Student: The target is a DUF2969 domain-containing protein from Fructobacillus.

Target sequence: MSKKNQSFAVSLKKEGDLVKVFVDEREIGQIEENQGTFAGTLGKQVVIASAQSEDEALQAMLASYNLYY

Starting nanobody: QVQLVESGGGLVQAGGSLRLSCAASGRTSSIYIMGWFRQAPGKEREFVAAILSEGGITYYADSVKGRFTISRDNAKNTVYLQMNSLKPEDTAVYYCAAATRPLSRILSASSWDYWGQGTQVTVSS

In silico complex, binder last:
């Protein structure tokens, strides 16, 4: 399936050491910092284990989300 | 090397709308992300919304989703915050912010590189 221009409105909610990520009012995943790097998860699947910033983890999660959903 | 100037604040009744603008100047091609924070008296600055310079991704704090919309006019190097269904708890000084690199923590004010002077929004009951 070819990718089209995508725009996402993403809501972020900090809960303890996690940032929960929502698209279309649905929690799609979360970001957790571990020792200065950031892991991004969609559902139960780790999409990126060691991003250098929260934003890089978000970009990886959203790219994966757009591909499969 | 980047200057940010907010405008559009004011007094509005609950349920009303306001549109804030943030004009960027200087090395605007280096801007990766622009956004808005707000600070009510006695509270810390809290994240409101952000928009990437490229792509169609916008970010919102949970407390404003569905009511606020962030947008960008590339020709003017200007970001807007459309605030609808305003509540008294939205009363705050609103600050424009920008960063030139991917943010360590988007929700944290300390991760953002550049700041405007702030514009007051007051929502009366």
């Amino acid at each position: 399936m070819s990718k089209k221009n995508q725009s996402f409105a993403v809501s972020l909610k900090k809960e303890g050491d996690l940032v929960k990520v929502f698209v279309d009012e649905r929690e799609i995943g979360q970001i957790e910092e571990n020792q200065g790097t950031f892991a991004g998860t969609l559902g139960k699947q780790v999409v990126i284990a060691s991003a250098q910033s929260e934003d890089e983890a978000l970009q990886a999660m959203l790219a994966s989300y757009n591909l499969y959903y | 090397q980047v200057q940010l100037v907010e405008s559009g604040g004011g007094l509005v009744q609950a349920g009303g709308s306001l549109r804030l603008s943030c004009a960027a100047s200087g090395r605007t091609s280096s801007i990766y992300i622009m956004g808005w924070f707000r600070q009510a008296p006695g509270k810390e600055r809290e994240f409101v919304a952000a928009i990437l310079s490229e792509g169609g991704i916008t970010y919102y704090a949970d407390s404003v989703k569905g009511r606020f919309t962030i947008s960008r006019d590339n020709a003017k190097n200007t970001v807007y915050l459309q605030m609808n269904s305003l509540k008294p708890e939205d009363t705050a000084v609103y600050y424009c912010a920008a960063a030139t690199r991917p943010l360590s923590r988007i929700l944290s004010a300390s991760s953002w590189d550049y700041w405007g002077q702030g514009t007051q929004v007051t929502v009366s009951s």

Tutor: Every structure and binding outcome we discuss is computed rather than measured.

Student: Numbering sequentially along each chain, what does the first trial, G56F+P102T+R105N in the nanobody, do?

Tutor: It is predicted to be harmful, so the start remains our reference. Binder F56 adds contact with target S7, and T102 still touches target D55, but N105 loses arginine's salt bridge to target E33. That may be the cost, though no substitution is isolated.

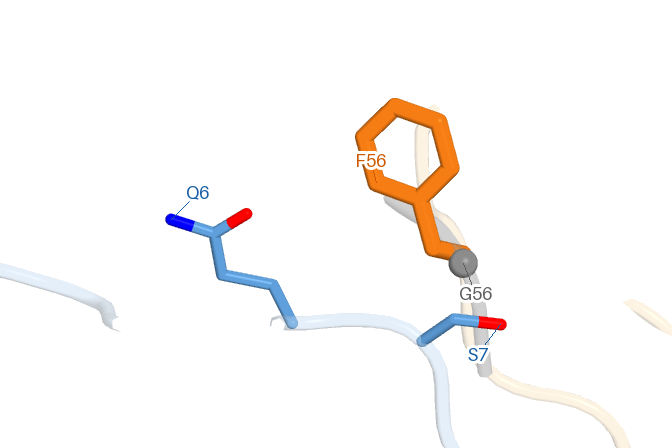
G56F near target Q6 and S7, with the old side chain gray, the new one orange and target residues blue. Only one of the repeated predictions is pictured each time, with dashes for its possible hydrogen bonds; the discussion ignores those that don't recur across predictions.

Student: What about I106Y, in CDR3?

Tutor: Computed binding goes up, making this the reference. Isoleucine touches target L58 and hydrogen-bonds through its backbone to target E54. Tyrosine keeps both, reaches target L12 and D55, and hydrogen-bonds to D55. A ring with a polar tip seems to suit this partly greasy, partly acidic patch.

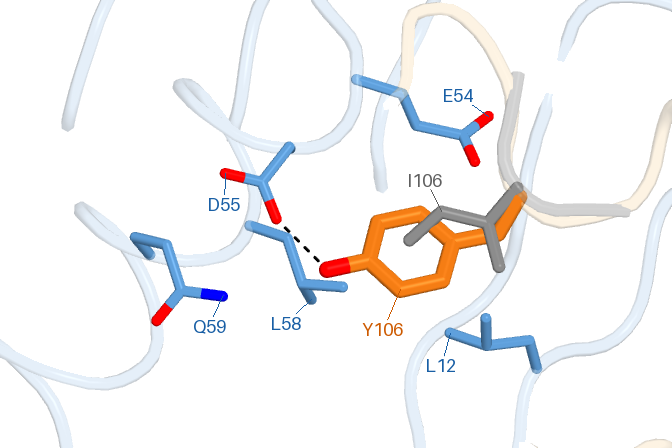
I106Y with target L12, E54, D55 and L58.

Student: And P102Y+L103N+R105L?

Tutor: A large predicted loss, with no reliable placement on the target. In the reference, binder P102 and L103 meet target D55, while R105 pairs with target E33 and rests against F38. Leucine cannot supply that charge, but any of the substitutions could contribute.

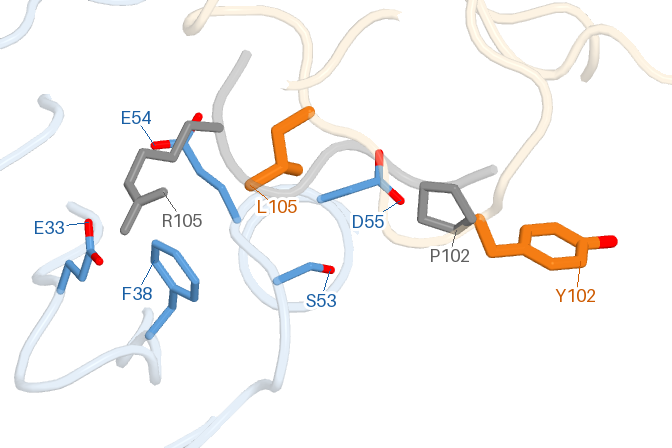
R105L and P102Y laid onto the reference pose, near target E33, F38 and D55.

Student: How does Y106G fare?

Tutor: Computed binding drops sharply, and the pose becomes uncertain. Glycine has no side chain to cover target L12, D55 and L58, and may also loosen the loop.

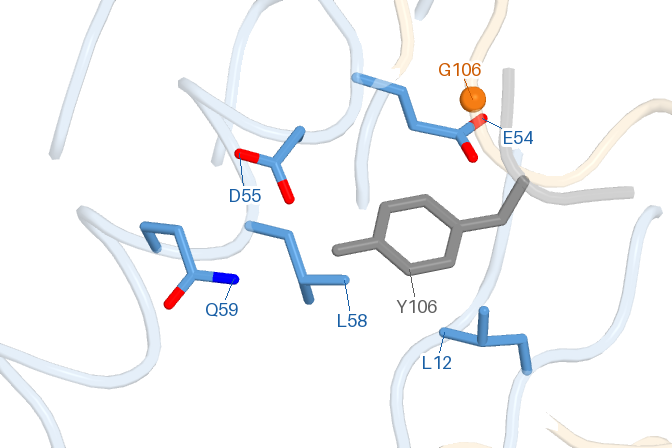
Y106G laid onto the reference pose, near target L12, D55 and L58.

Student: What does R105L do alone?

Tutor: It is predicted to be very harmful. Leucine still touches target F38 but gives up the salt bridge to E33, suggesting that nonpolar contact alone is insufficient here.

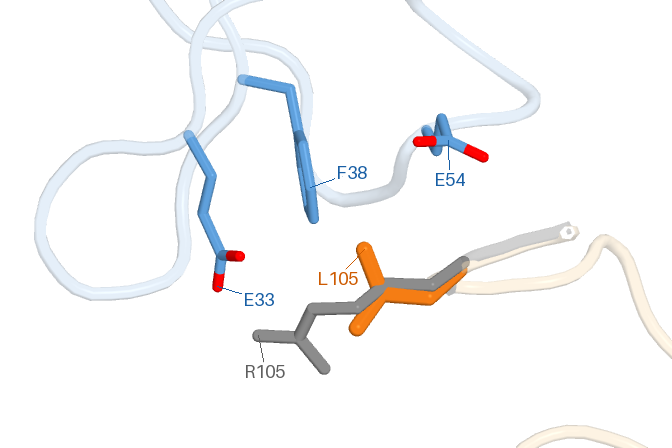
R105L with target E33, F38 and E54.

Student: And R105M?

Tutor: A predicted loss, though smaller than leucine's. Methionine likewise keeps target F38 and loses E33. Its flexible, unbranched chain may mimic arginine's stem better, but the contacts don't explain the difference.

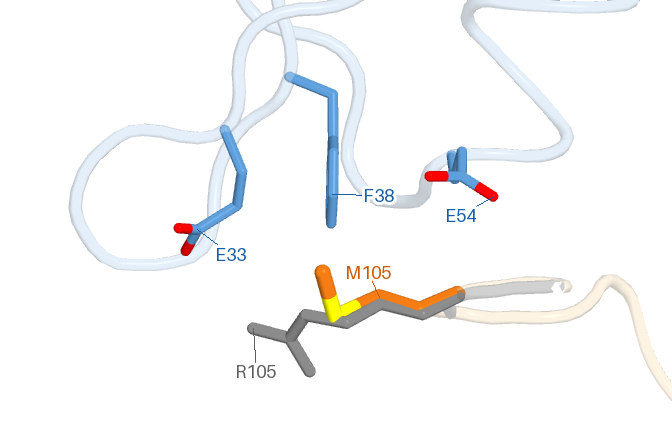
R105M with target E33, F38 and E54.

Student: What happens with G56V+I57Y+L103I?

Tutor: This brings a predicted gain and becomes the reference. In CDR2, G56 had only been grazing target S7 and F8, whereas V56 lies against F8 and forms a backbone hydrogen bond with it. Y57 extends isoleucine's contact with target L62 to F8 and V10, and I103 keeps the backbone bond to target D55. Fuller coverage of the hydrophobic patch is a plausible cause, but the credit belongs to the set.

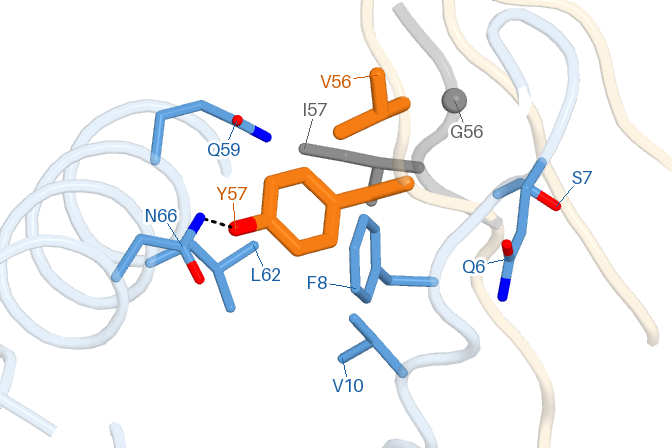
I57Y and G56V with target F8, V10 and L62.

Student: What about Y57K?

Tutor: Computed binding falls steeply, leaving no trustworthy pose. Lysine puts a charge where the ring covered target F8, V10 and L62, which probably suits those nonpolar side chains poorly.

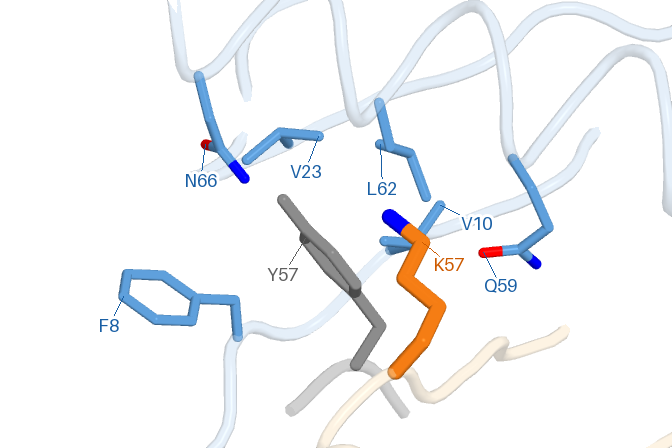
Y57K laid onto the reference pose, near target F8, V10 and L62.

Student: And Y59L+R105M+Y106K?

Tutor: The predicted loss is large, and the binder has no dependable placement. Reference Y59 touches target V10, L58 and L62 and hydrogen-bonds to Q59, which leucine's side chain cannot do. Arginine's charge and the Y106 ring also go, so the blame cannot be divided.

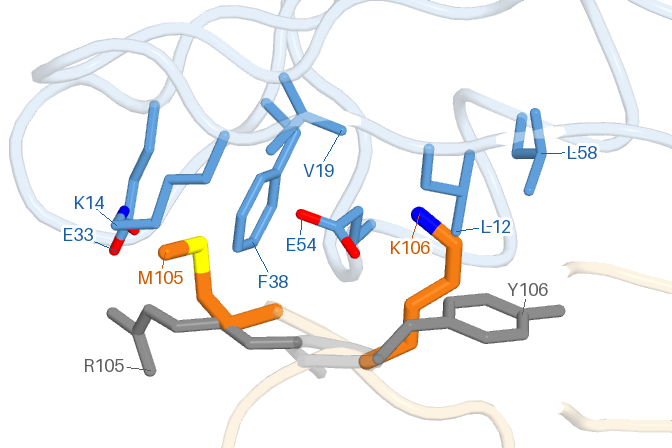
Y106K and R105M laid onto the reference pose, near target L12, E33, F38 and L58.

Student: How about Y57F+T58S+R105K?

Tutor: Computed binding goes down. Yet F57 still covers target F8, V10 and L62, S58 keeps the backbone bonds to target F8 and V10, and K105 retains target E33 and F38. The contacts leave this loss unexplained.

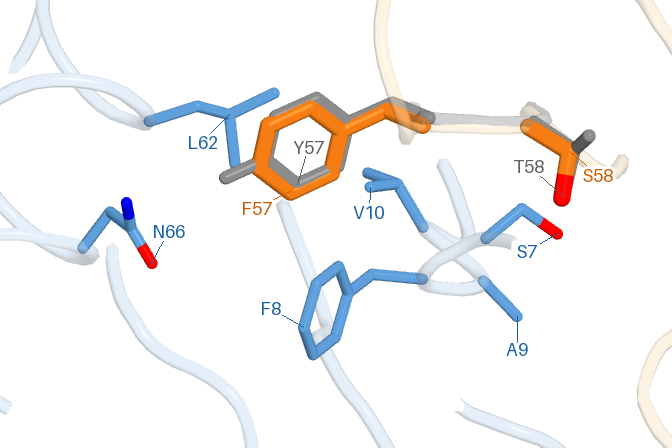
Y57F and T58S with target F8, V10 and L62.

Student: What comes of P102I+I103V+S104D?

Tutor: It is predicted to be strongly harmful, with no convincing pose. In the reference, this stretch meets target D55, and binder S104 bonds backbone to backbone with target E54. Aspartate might be repelled by those acids, and replacing proline might reshape the loop.

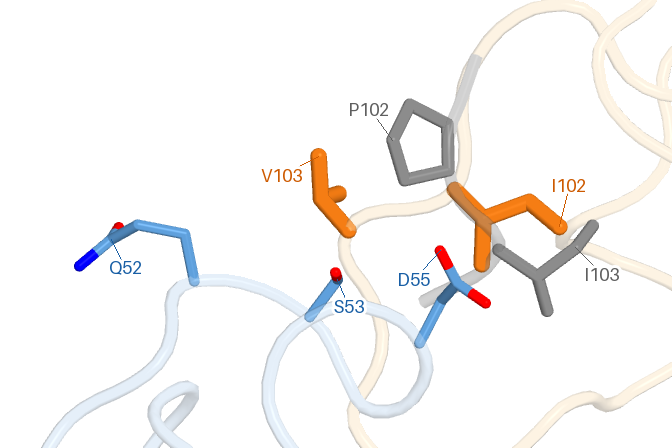
P102I and I103V laid onto the reference pose, near target S53 and D55.

Student: And I103L+R105S+Y106I?

Tutor: A large predicted loss. Binder L103 keeps its backbone bond, but S105 loses target E33 and F38 and only brushes E54. Binder I106 retains just its backbone bond to E54. New contacts from binder Y59 to target L12 and binder L107 to target V19 apparently cannot compensate.

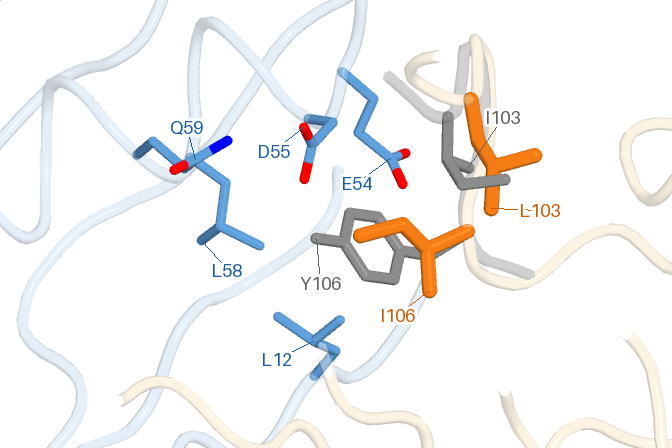
Y106I and I103L with target L12, E54, D55 and L58.

Student: What does L52I+Y59N+P102Y do?

Tutor: Computed binding goes far down, and the placement is unreliable. Binder L52 only skims target D55 and Q59, so losing Y59's broad contact or crowding target D55 with Y102 seems a likelier cause, though neither is isolated.

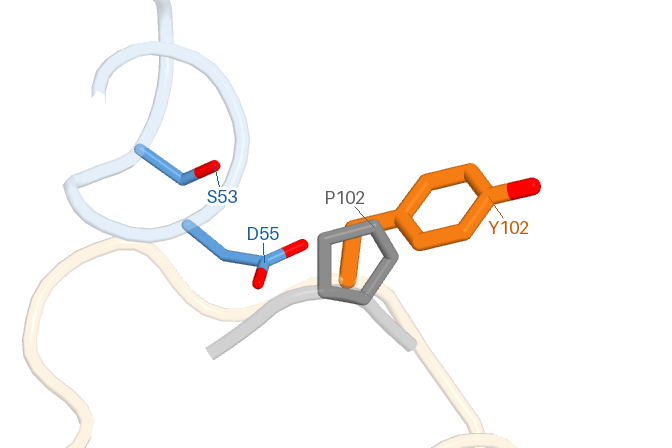
P102Y laid onto the reference pose, near target S53 and D55.

Student: How does V56R+P102L+L107I turn out?

Tutor: It is predicted to do substantial harm, leaving the pose unresolved. The original binder residues touch target F8, D55 and L12, respectively. A charge beside F8 could be unfavorable, as could either change to the shape of CDR3.

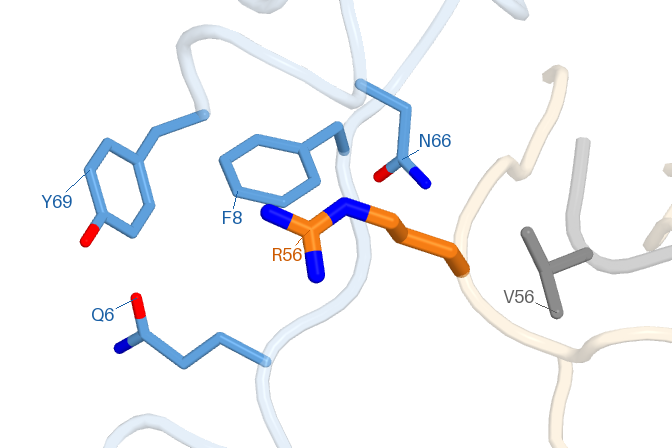
V56R laid onto the reference pose, near target Q6, F8 and N66.

Student: And Y106P?

Tutor: A heavy predicted loss, without a credible pose. Proline lacks tyrosine's reach toward target L12, D55 and L58. It also has no backbone NH, which may disrupt the bond to target E54.

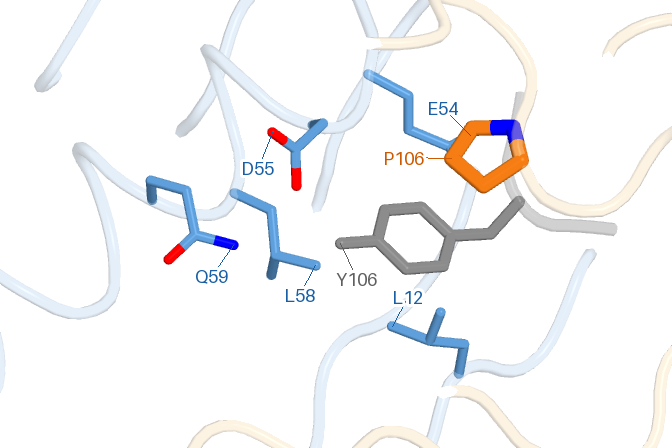
Y106P laid onto the reference pose, near target L12, E54, D55 and L58.

Student: What about Y59V+Y106W+L107I?

Tutor: Computed binding declines sharply. Binder W106 still covers target L12, D55 and L58 but loses the hydrogen bond to D55. Binder V59 trades all of tyrosine's contacts for target L12, while I107 shifts from L12 to target K14. With so much altered, tryptophan cannot be judged separately.

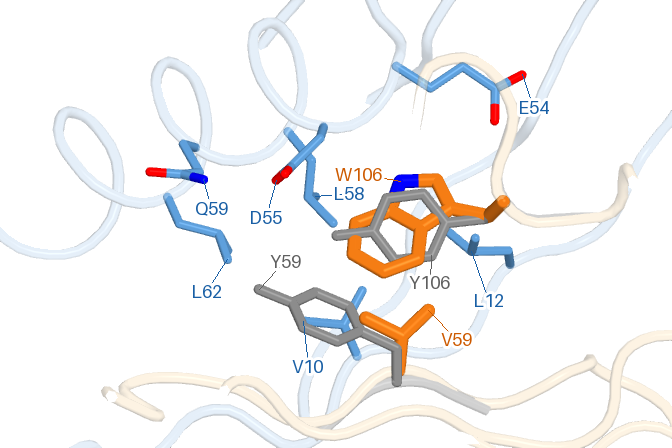
Y106W and Y59V with target V10, L12, D55, L58 and Q59.

Student: And Y32W+L52M+Y106R?

Tutor: The set is predicted to be very harmful, and no pose is well supported. Binder L52 makes little contact, but Y32, in CDR1, and Y106 both touch and hydrogen-bond to target D55. Replacing both tyrosines may undo that arrangement.

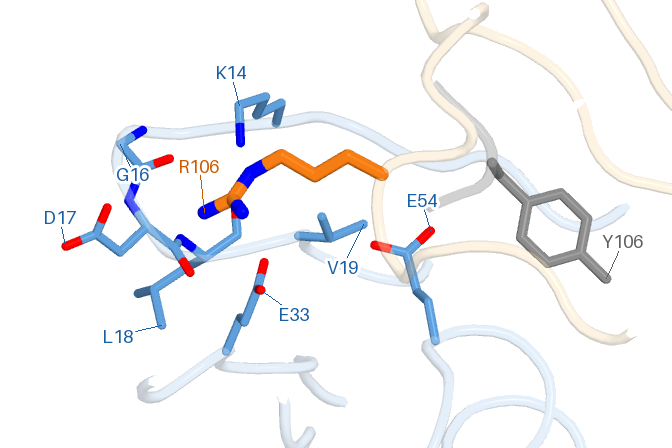
Y106R laid onto the reference pose, near target K14, V19, E33 and E54.

Student: Which design is best overall?

Tutor: The one carrying G56V+I57Y+L103I+I106Y. It shows a large predicted gain over the start, with a moderately confident interface.

Final sequence: QVQLVESGGGLVQAGGSLRLSCAASGRTSSIYIMGWFRQAPGKEREFVAAILSEGVYTYYADSVKGRFTISRDNAKNTVYLQMNSLKPEDTAVYYCAAATRPISRYLSASSWDYWGQGTQVTVSS

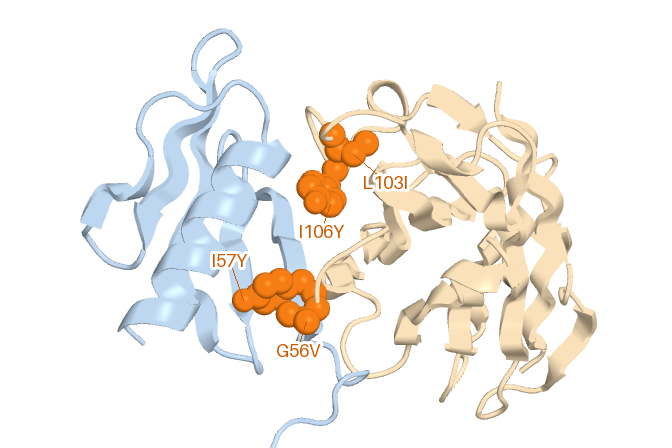
The final complex, with the target pale blue, the binder pale orange and side chains that differ from the start as orange spheres.

Student: So what does this target want from a binder?

Tutor: The predictions favor backbone pairing from binder positions 56, 58, 60 and 62 along the target strand from F8 to L12. Beside it, V56, Y57 and Y59 cover the hydrophobic surface formed by target F8, V10, L58 and L62. In CDR3, they favor tyrosine at 106, spanning target L12 and L58 while hydrogen-bonding to D55, and arginine at 105, pairing with target E33 beside F38. Binder positions 103 and 104 hold target D55 and E54 through the backbone.

The substitutions most clearly disfavored are lysine at 57, leucine or methionine at 105, and glycine or proline at 106. Keeping binder Y32, Y59 and P102 also looks prudent, though they are only ever replaced alongside other residues.